# Designing a minibinder against archaeal ribosomal protein S8

How do you cover a patch of protein where nonpolar side chains sit among arginines, lysines and exposed loop backbone? Burying hydrocarbon is favorable, but any polar group stripped of water needs a new partner. That is the problem at this site on archaeal 30S ribosomal protein S8.

Target sequence: MDILSDALNIIRVHKNAGKSECRVHSNKITGEVLKIMQREGYIGQFEQVTEGPSVYFVVKDIGPINDCGTIKPRAPLKAVDVSKAEEQYLPSKDFGVLIITTPKGIVTNKEIKDLKSGGRLVAFIY

Starting binder, a helical miniprotein of 63 residues: SSYHEEVFAMFFPDLPREDVEALARRADRLAREDPAELIRVWNEIDAAYDAGDYERLREIGAQ

In silico complex, binder last:
């Protein structure tokens, strides 16, 4: 089971059902993705909650998300290929975000242009 | 678990846990001590995995 994939699916399903809140399993990658989603206006606040052996994020105020999900296979992404990935996964190059893992952390398609490293394409939100 | 451990576990599902952990420990150390080298080593890890060179991955993690 892929925690990030499940988390994005839960958020998408809750948004489509008109719900404003959901719970997703916690890990560091999912937490970093939620920070980006909050920063970009897709969700409101989220907080980590422990319930017995399980740790969750409680996501509040699910915002204007049309679709989100993980991208598989998780292929390497060079800076020169970012525009092609935007065309493939986003409705237009200025609408939505791509989530990319790098050695320095999780970044978006706009942030990767300023990095000297490569990364792997992981998810989309729009 | 660390950011790098989670990333490598996600990217390298066929790799034994101890090998994932060794790679993550080296990446975590480099992130603290030599971020430029981290970029080089990360690219080397990616290339080795894509080539199926699991012996090379163990060598990288042992350093």
């Amino acid at each position: 089971m892929d925690i990030l994939s499940d988390a994005l699916n839960i958020i998408r399903v809750h948004k489509n059902a008109g719900k404003s809140e959901c719970r997703v399993h916690s890990n560091k990658i999912t937490g970093e993705v939620l920070k980006i989603m909050q920063r970009e206006g897709y969700i409101g606040q989220f907080e980590q909650v422990t319930e017995g052996p399980s740790v969750y994020f409680v996501v509040k105020d699910i915002g204007p998300i049309n679709d989100c999900g993980t991208i598989k296979p998780r292929a390497p992404l060079k800076a020169v290929d970012v525009s092609k990935a935007e065309e493939q996964y986003l409705p237009s190059k200025d609408f939505g975000v791509l989530i990319i893992t790098t050695p320095k952390g999780i970044v978006t398609n706009k942030e990767i242009k300023d990095l000297k490293s490569g990364g792997r394409l992981v998810a989309f939100i729009y | 678990s660390s950011y790098h451990e989670e990333v490598f576990a996600m990217f390298f599902p066929d790799l034994p846990r101890e090998d994932v952990e060794a790679l993550a420990r080296r990446a975590d150390r480099l992130a603290r001590e030599d971020p430029a080298e981290l970029i080089r080593v990360w690219n080397e890890i990616d290339a080795a995995y894509d080539a199926g060179d699991y012996e090379r991955l163990r060598e990288i993690g042992a350093q």

The binder's helix 1 runs past target I29, R74 and V122 and reaches the target's T102–G105 loop. Its helix 3 faces target P103, S117 and R120. Each design is compared with the parent sequence, meaning the best one so far. All structures and binding outcomes here come from computation, and none from measurement.

## 1. H4F+A9R

The way I see it, H4F+A9R is a gain for predicted binding. Binder H4 hydrogen bonds to the backbone of target P103, whereas F4 rests against that proline, a natural partner for an aromatic ring. Binder W42 also picks up target T101. Position 9 has no lasting target contact either way, so I suspect F4, although the pair is not separated. Both substitutions enter the parent sequence.

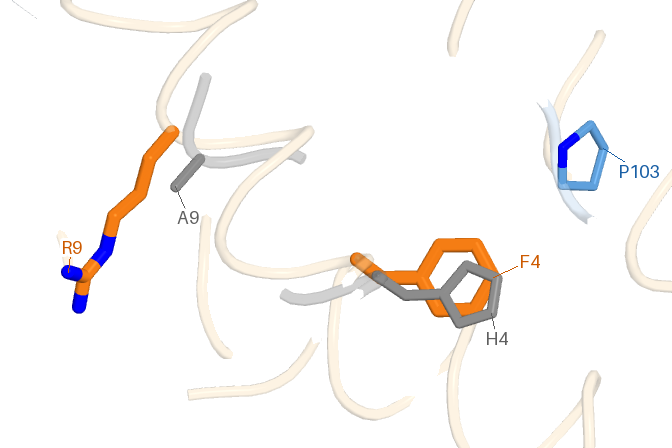
H4F and A9R with target P103; close-ups show old side chains in gray, new ones in orange and target residues in blue. Here and below, any dashes link polar atoms that lie close in one sampled model; the text counts only contacts that most of the models share.

## 2. M10Q+I39F

If we introduce M10Q+I39F, what we see is much looser predicted binding. Binder M10 lies against target D2, R74 and V122, while Q10 offers only a hydrogen bond to R74. In helix 3, F39 keeps target S117 and adds P103 and K104. Losing methionine's nonpolar contact is a plausible cause, though the bulkier F39 could also contribute. The parent sequence stands.

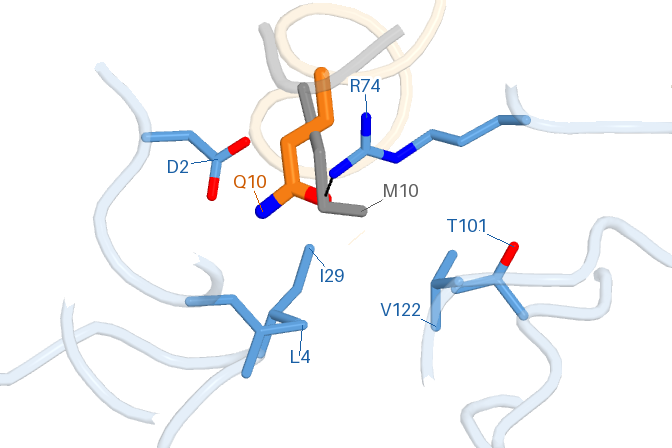
M10Q among target D2, L4, I29, R74, T101 and V122.

## 3. E5D+F11L

E5D+F11L probably improves binding in the model. Binder L11 keeps the contacts of F11 with target R74 and R120 but gives up V122, and position 5 stays off the target. Binder M10 gains target I29, while binder Y3 loses I29 and Y49 loses R120. Perhaps the smaller leucine lets helix 1 settle differently, but the contacts give no clear explanation. Both substitutions carry forward.

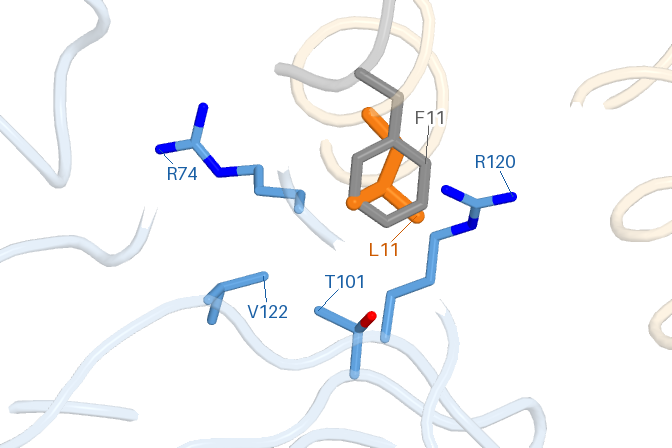
F11L beside target R74, T101, R120 and V122.

## 4. V7H+L38E

I read V7H+L38E as a large loss for predicted binding, and the model no longer places the binder reliably. In the parent sequence, binder V7 touches target I29 and T101, and binder L38 touches target P103. Putting polar groups into these nonpolar contacts would be costly, though I cannot say which matters more. Neither is kept.

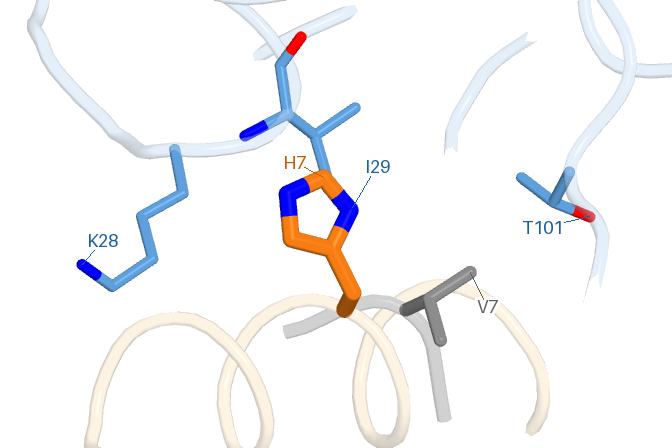
V7H near target K28, I29 and T101, with the variant laid onto the earlier design's pose.

## 5. M10Y+D46I

Introduce M10Y+D46I, and predicted binding becomes far looser. Binder Y10 keeps methionine's target neighbors L4, I29, R74 and V122, adds D2 and hydrogen bonds to R74. Binder I46 trades a salt bridge with target R120 for simple contact. A rigid ring may fit worse than a flexible chain despite touching more, but the change at 46 confounds that reading. The parent sequence stays.

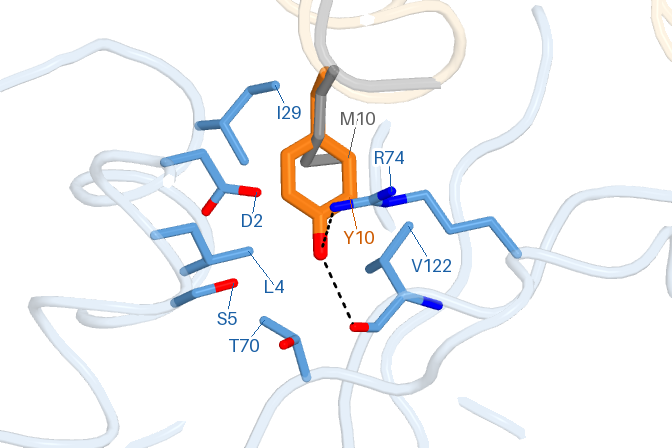
M10Y with target D2, L4, S5, I29, T70, R74 and V122.

## 6. V20I+D46M

V20I+D46M probably strengthens binding, going by the prediction. Binder position 20, in helix 2, has no steady contact with the target before or after. M46 gives up the salt bridge to target R120 and lies against that arginine instead, while binder D50 still supplies an acidic partner. Arginine's hydrocarbon stem could suit methionine well, though V20I may help indirectly. Both join the parent sequence.

Since this salt bridge appears dispensable, suspicion in design 5 shifts toward Y10 or the branched shape of I46.

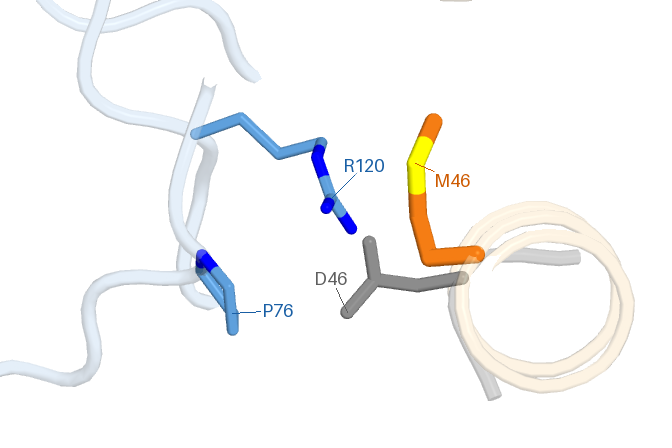
D46M next to target P76 and R120.

## 7. D5L+I39V

To my eye, D5L+I39V is a non-event for predicted binding. Binder position 5 remains out of contact, and V39 reaches target S117 just as I39 does. Isoleucine's extra carbon seems to add little here. The parent sequence is unchanged.

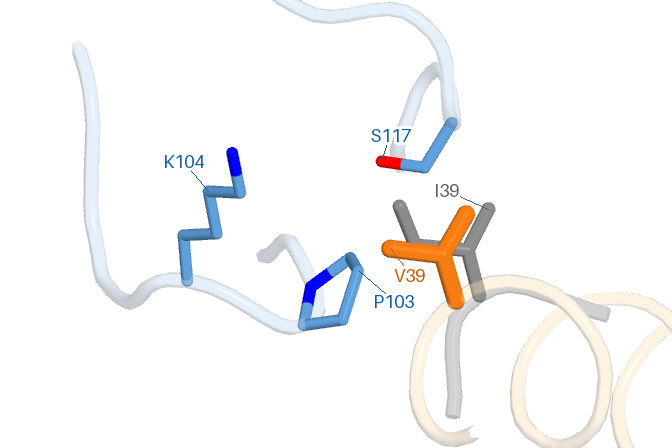
I39V near target P103, K104 and S117.

## 8. F4W+D50E

With F4W+D50E, we should expect looser binding. Binder W4 still meets target P103, E50 still pairs with target R120, and binder I39 gains P103. However, binder Y3 loses its hydrogen bonds to the backbone of target T102 and G105, and binder V7 loses target T101. My guess is that the larger ring nudges helix 1 out of position, although the longer acid could also shift the fit. Neither is adopted.

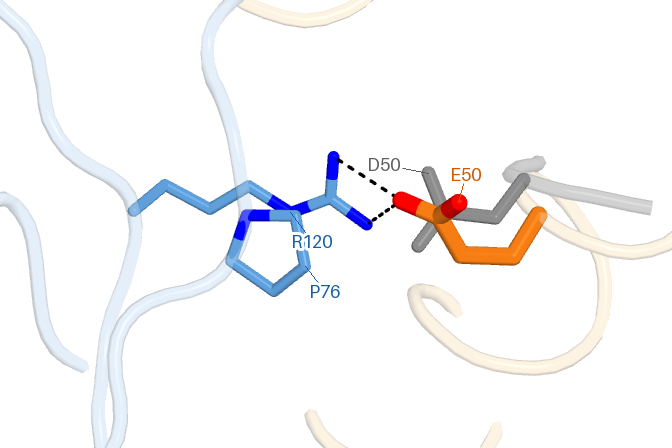
D50E with target P76 and R120.

## 9. E6D+M10Y

E6D+M10Y probably impairs binding, and the predicted drop is large. Binder E6 touches target N27, K28 and I29 and hydrogen bonds to the backbone of K28 and I29. The shorter D6 holds only K28, and binder V7 loses I29 as well. Y10 again adds target D2, along with a backbone hydrogen bond to R74. Aspartate may simply lack the reach, but both tyrosine designs fare poorly, so the blame is uncertain. We keep the parent sequence.

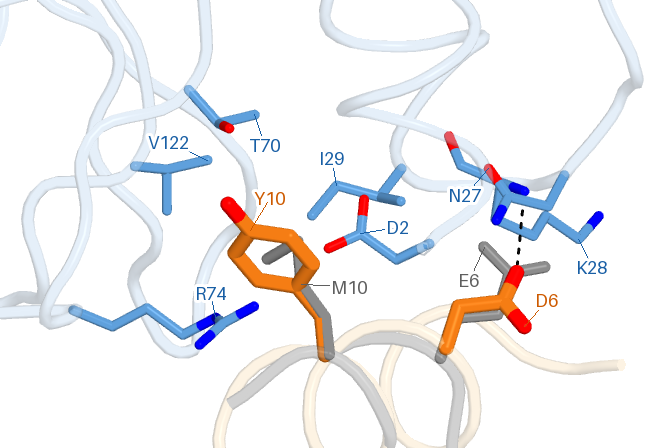
M10Y and E6D with target D2, N27, K28, I29, T70, R74 and V122.

## 10. Y3N+V7A

As I see it, Y3N+V7A is a heavy loss for predicted binding, leaving no dependable model of the complex. In the parent sequence, binder Y3 lies along target G105 and I106 and hydrogen bonds to the T102 and G105 backbone. Asparagine is probably too short to do both, and alanine offers less surface than valine to target I29 and T101. Both are dropped.

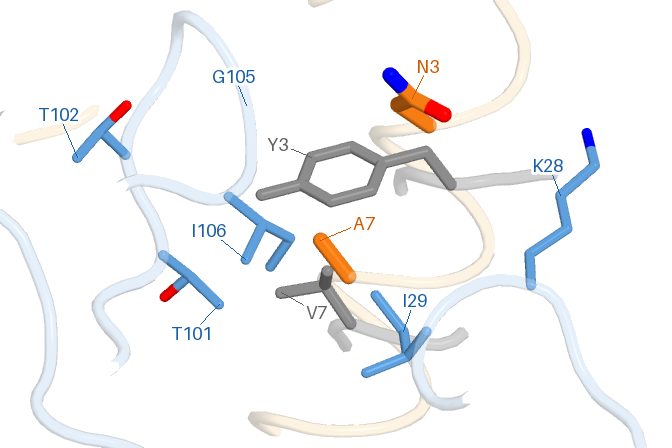
Y3N and V7A with target K28, I29, T101, T102, G105 and I106.

## 11. Y3T+E6L

If we make Y3T+E6L, the prediction is far looser binding, with the binder's placement uncertain. Threonine lacks tyrosine's reach toward the target's T102–G105 loop, and a leucine side chain cannot hydrogen bond to the backbone of target K28 and I29. Helix 1 presumably loses its polar anchoring on both sides. The parent sequence holds.

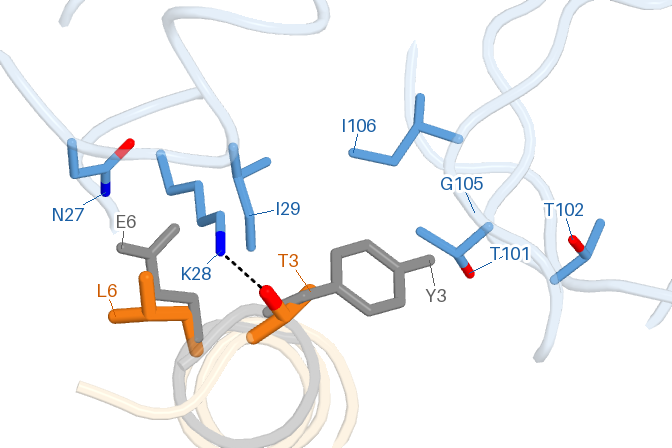
E6L and Y3T with target N27, K28, I29, T101, T102, G105 and I106.

## 12. P35E+I39V

P35E+I39V probably makes no difference to modelled binding. Binder P35 has no stable target contact, whereas E35 forms a salt bridge with target K104, and V39 retains target S117. An ion pair at the rim competes with water, which may be why it earns so little. Neither substitution is retained.

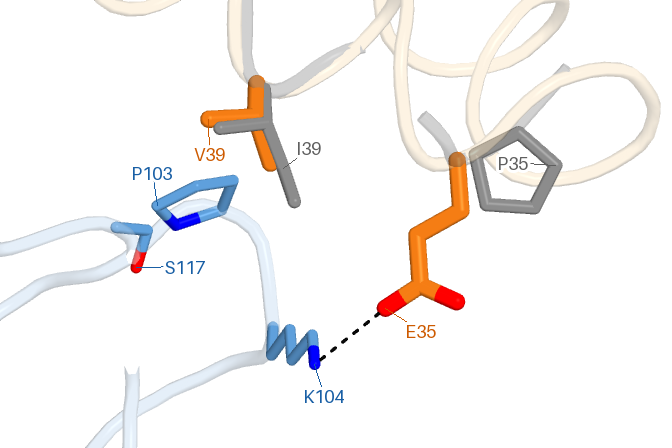
I39V and P35E beside target P103, K104 and S117.

## 13. M10H+D50W

I would call M10H+D50W a major loss for predicted binding. Binder H10 keeps target V122 but leaves L4, I29 and R74, instead hydrogen bonding to D2 and touching T70 and K72. W50 abandons the R120 salt bridge for contact with target R74, A75 and P76. Binder Y3 gains target I29, but V7 loses it and L11 loses R74. The new contacts apparently cannot replace the old ones, so the parent sequence remains.

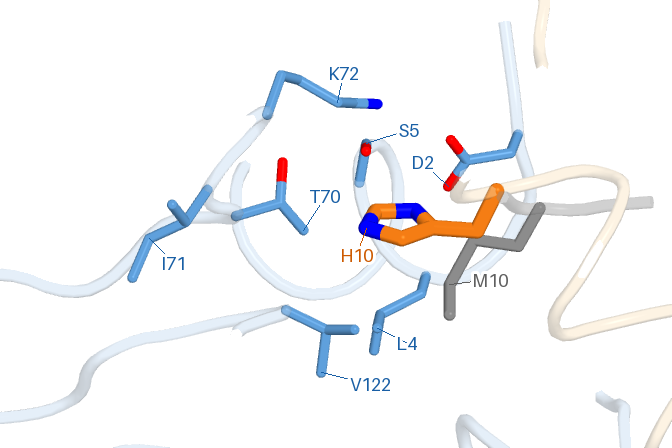
M10H among target D2, L4, S5, T70, I71, K72 and V122.

## 14. P35L+I39V

Put in P35L+I39V, and predicted binding holds steady. Like proline, binder L35 finds no lasting partner on the target, and V39 again touches target S117. Three neutral designs containing V39 suggest that valine is an acceptable alternative. The parent sequence stays as it is.

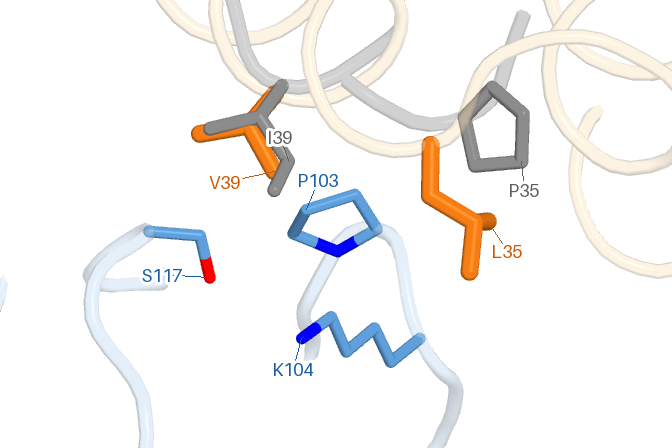
I39V and P35L near target P103, K104 and S117.

## 15. L38I+D50Q

L38I+D50Q probably weakens binding in the model. Binder I38 only grazes target P103, and neutral Q50 loses the salt bridge and hardly reaches target R120. Binder I39 gains target K104, evidently without making up the difference. Either the shifted branch at 38 or the missing charge at 50 could be responsible, and neither is carried forward.

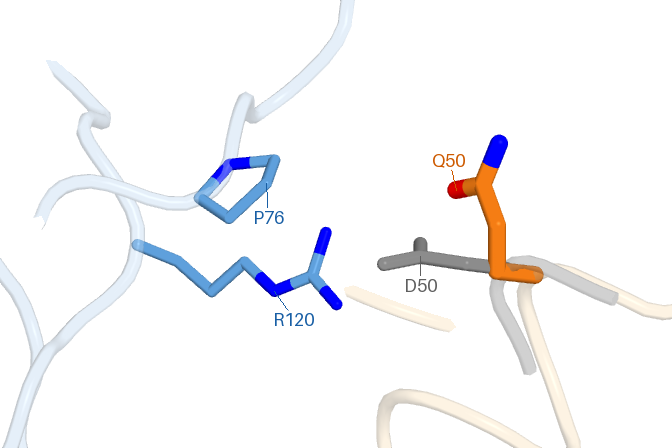
D50Q beside target P76 and R120.

## 16. S2A+Y3F

The way I see it, S2A+Y3F is a loss for predicted binding. Binder S2 only brushes target K28, and A2 makes no steady contact. F3 keeps target G105 and I106 and adds K28, but without a hydroxyl it loses the hydrogen bonds to the T102 and G105 backbone. Since position 2 contributes so little contact, the hydroxyl is the likelier explanation. Both are left out.

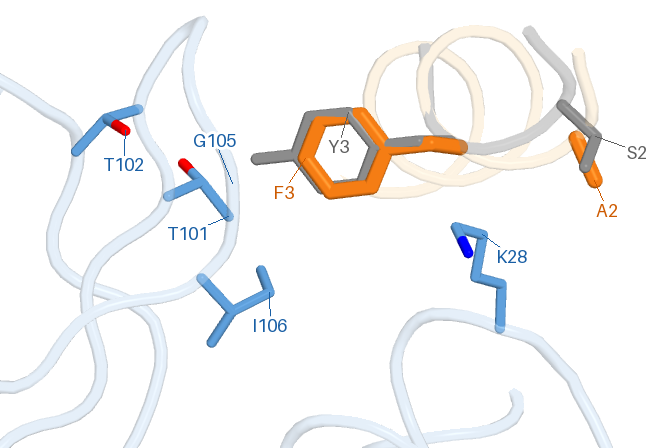
Y3F and S2A with target K28, T101, T102, G105 and I106.

## What this target wants

The best design is design 6, which carries H4F+E5D+A9R+F11L+V20I+D46M. It is predicted to bind far better than the starting binder, with a confidently modelled interface.

Final sequence: SSYFDEVFRMLFPDLPREDIEALARRADRLAREDPAELIRVWNEIMAAYDAGDYERLREIGAQ

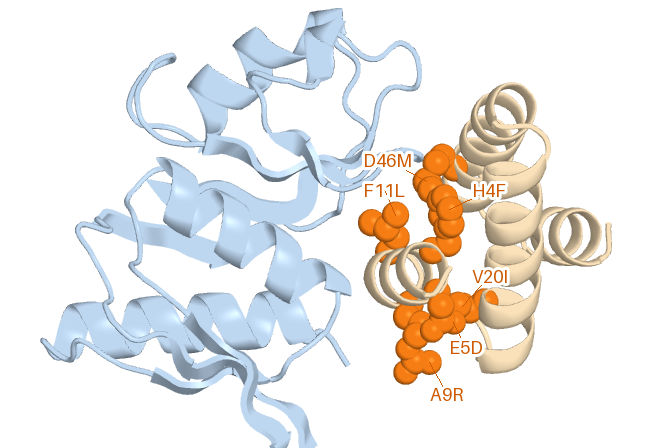
The final complex, with the target in pale blue, the binder in pale orange and side chains that differ from the start as orange spheres.

Because the substitutions come in pairs, preferences at single positions are inferences. On binder helix 1, the predictions favor polar groups that reach the target's backbone: the Y3 hydroxyl at T102 and G105, and the full length of E6 at K28 and I29. Around these, they favor nonpolar side chains of the right size. That means F4 against target P103, V7 against I29 and T101, flexible M10 among L4, I29, R74 and V122, and L11 along R74 and R120.

On binder helix 3, they favor L38 and W42 around target P103, isoleucine or valine at 39, and M46 with D50 to give target R120 both nonpolar contact and an opposite charge. Binder positions 5 and 35 look tolerant.

The predictions argue against removing the hydroxyl at binder position 3, enlarging F4, shortening or neutralizing E6, shrinking V7, or putting polar groups at 7 or 38. Every design that replaces M10 or D50 also fares worse, even when it makes new contacts.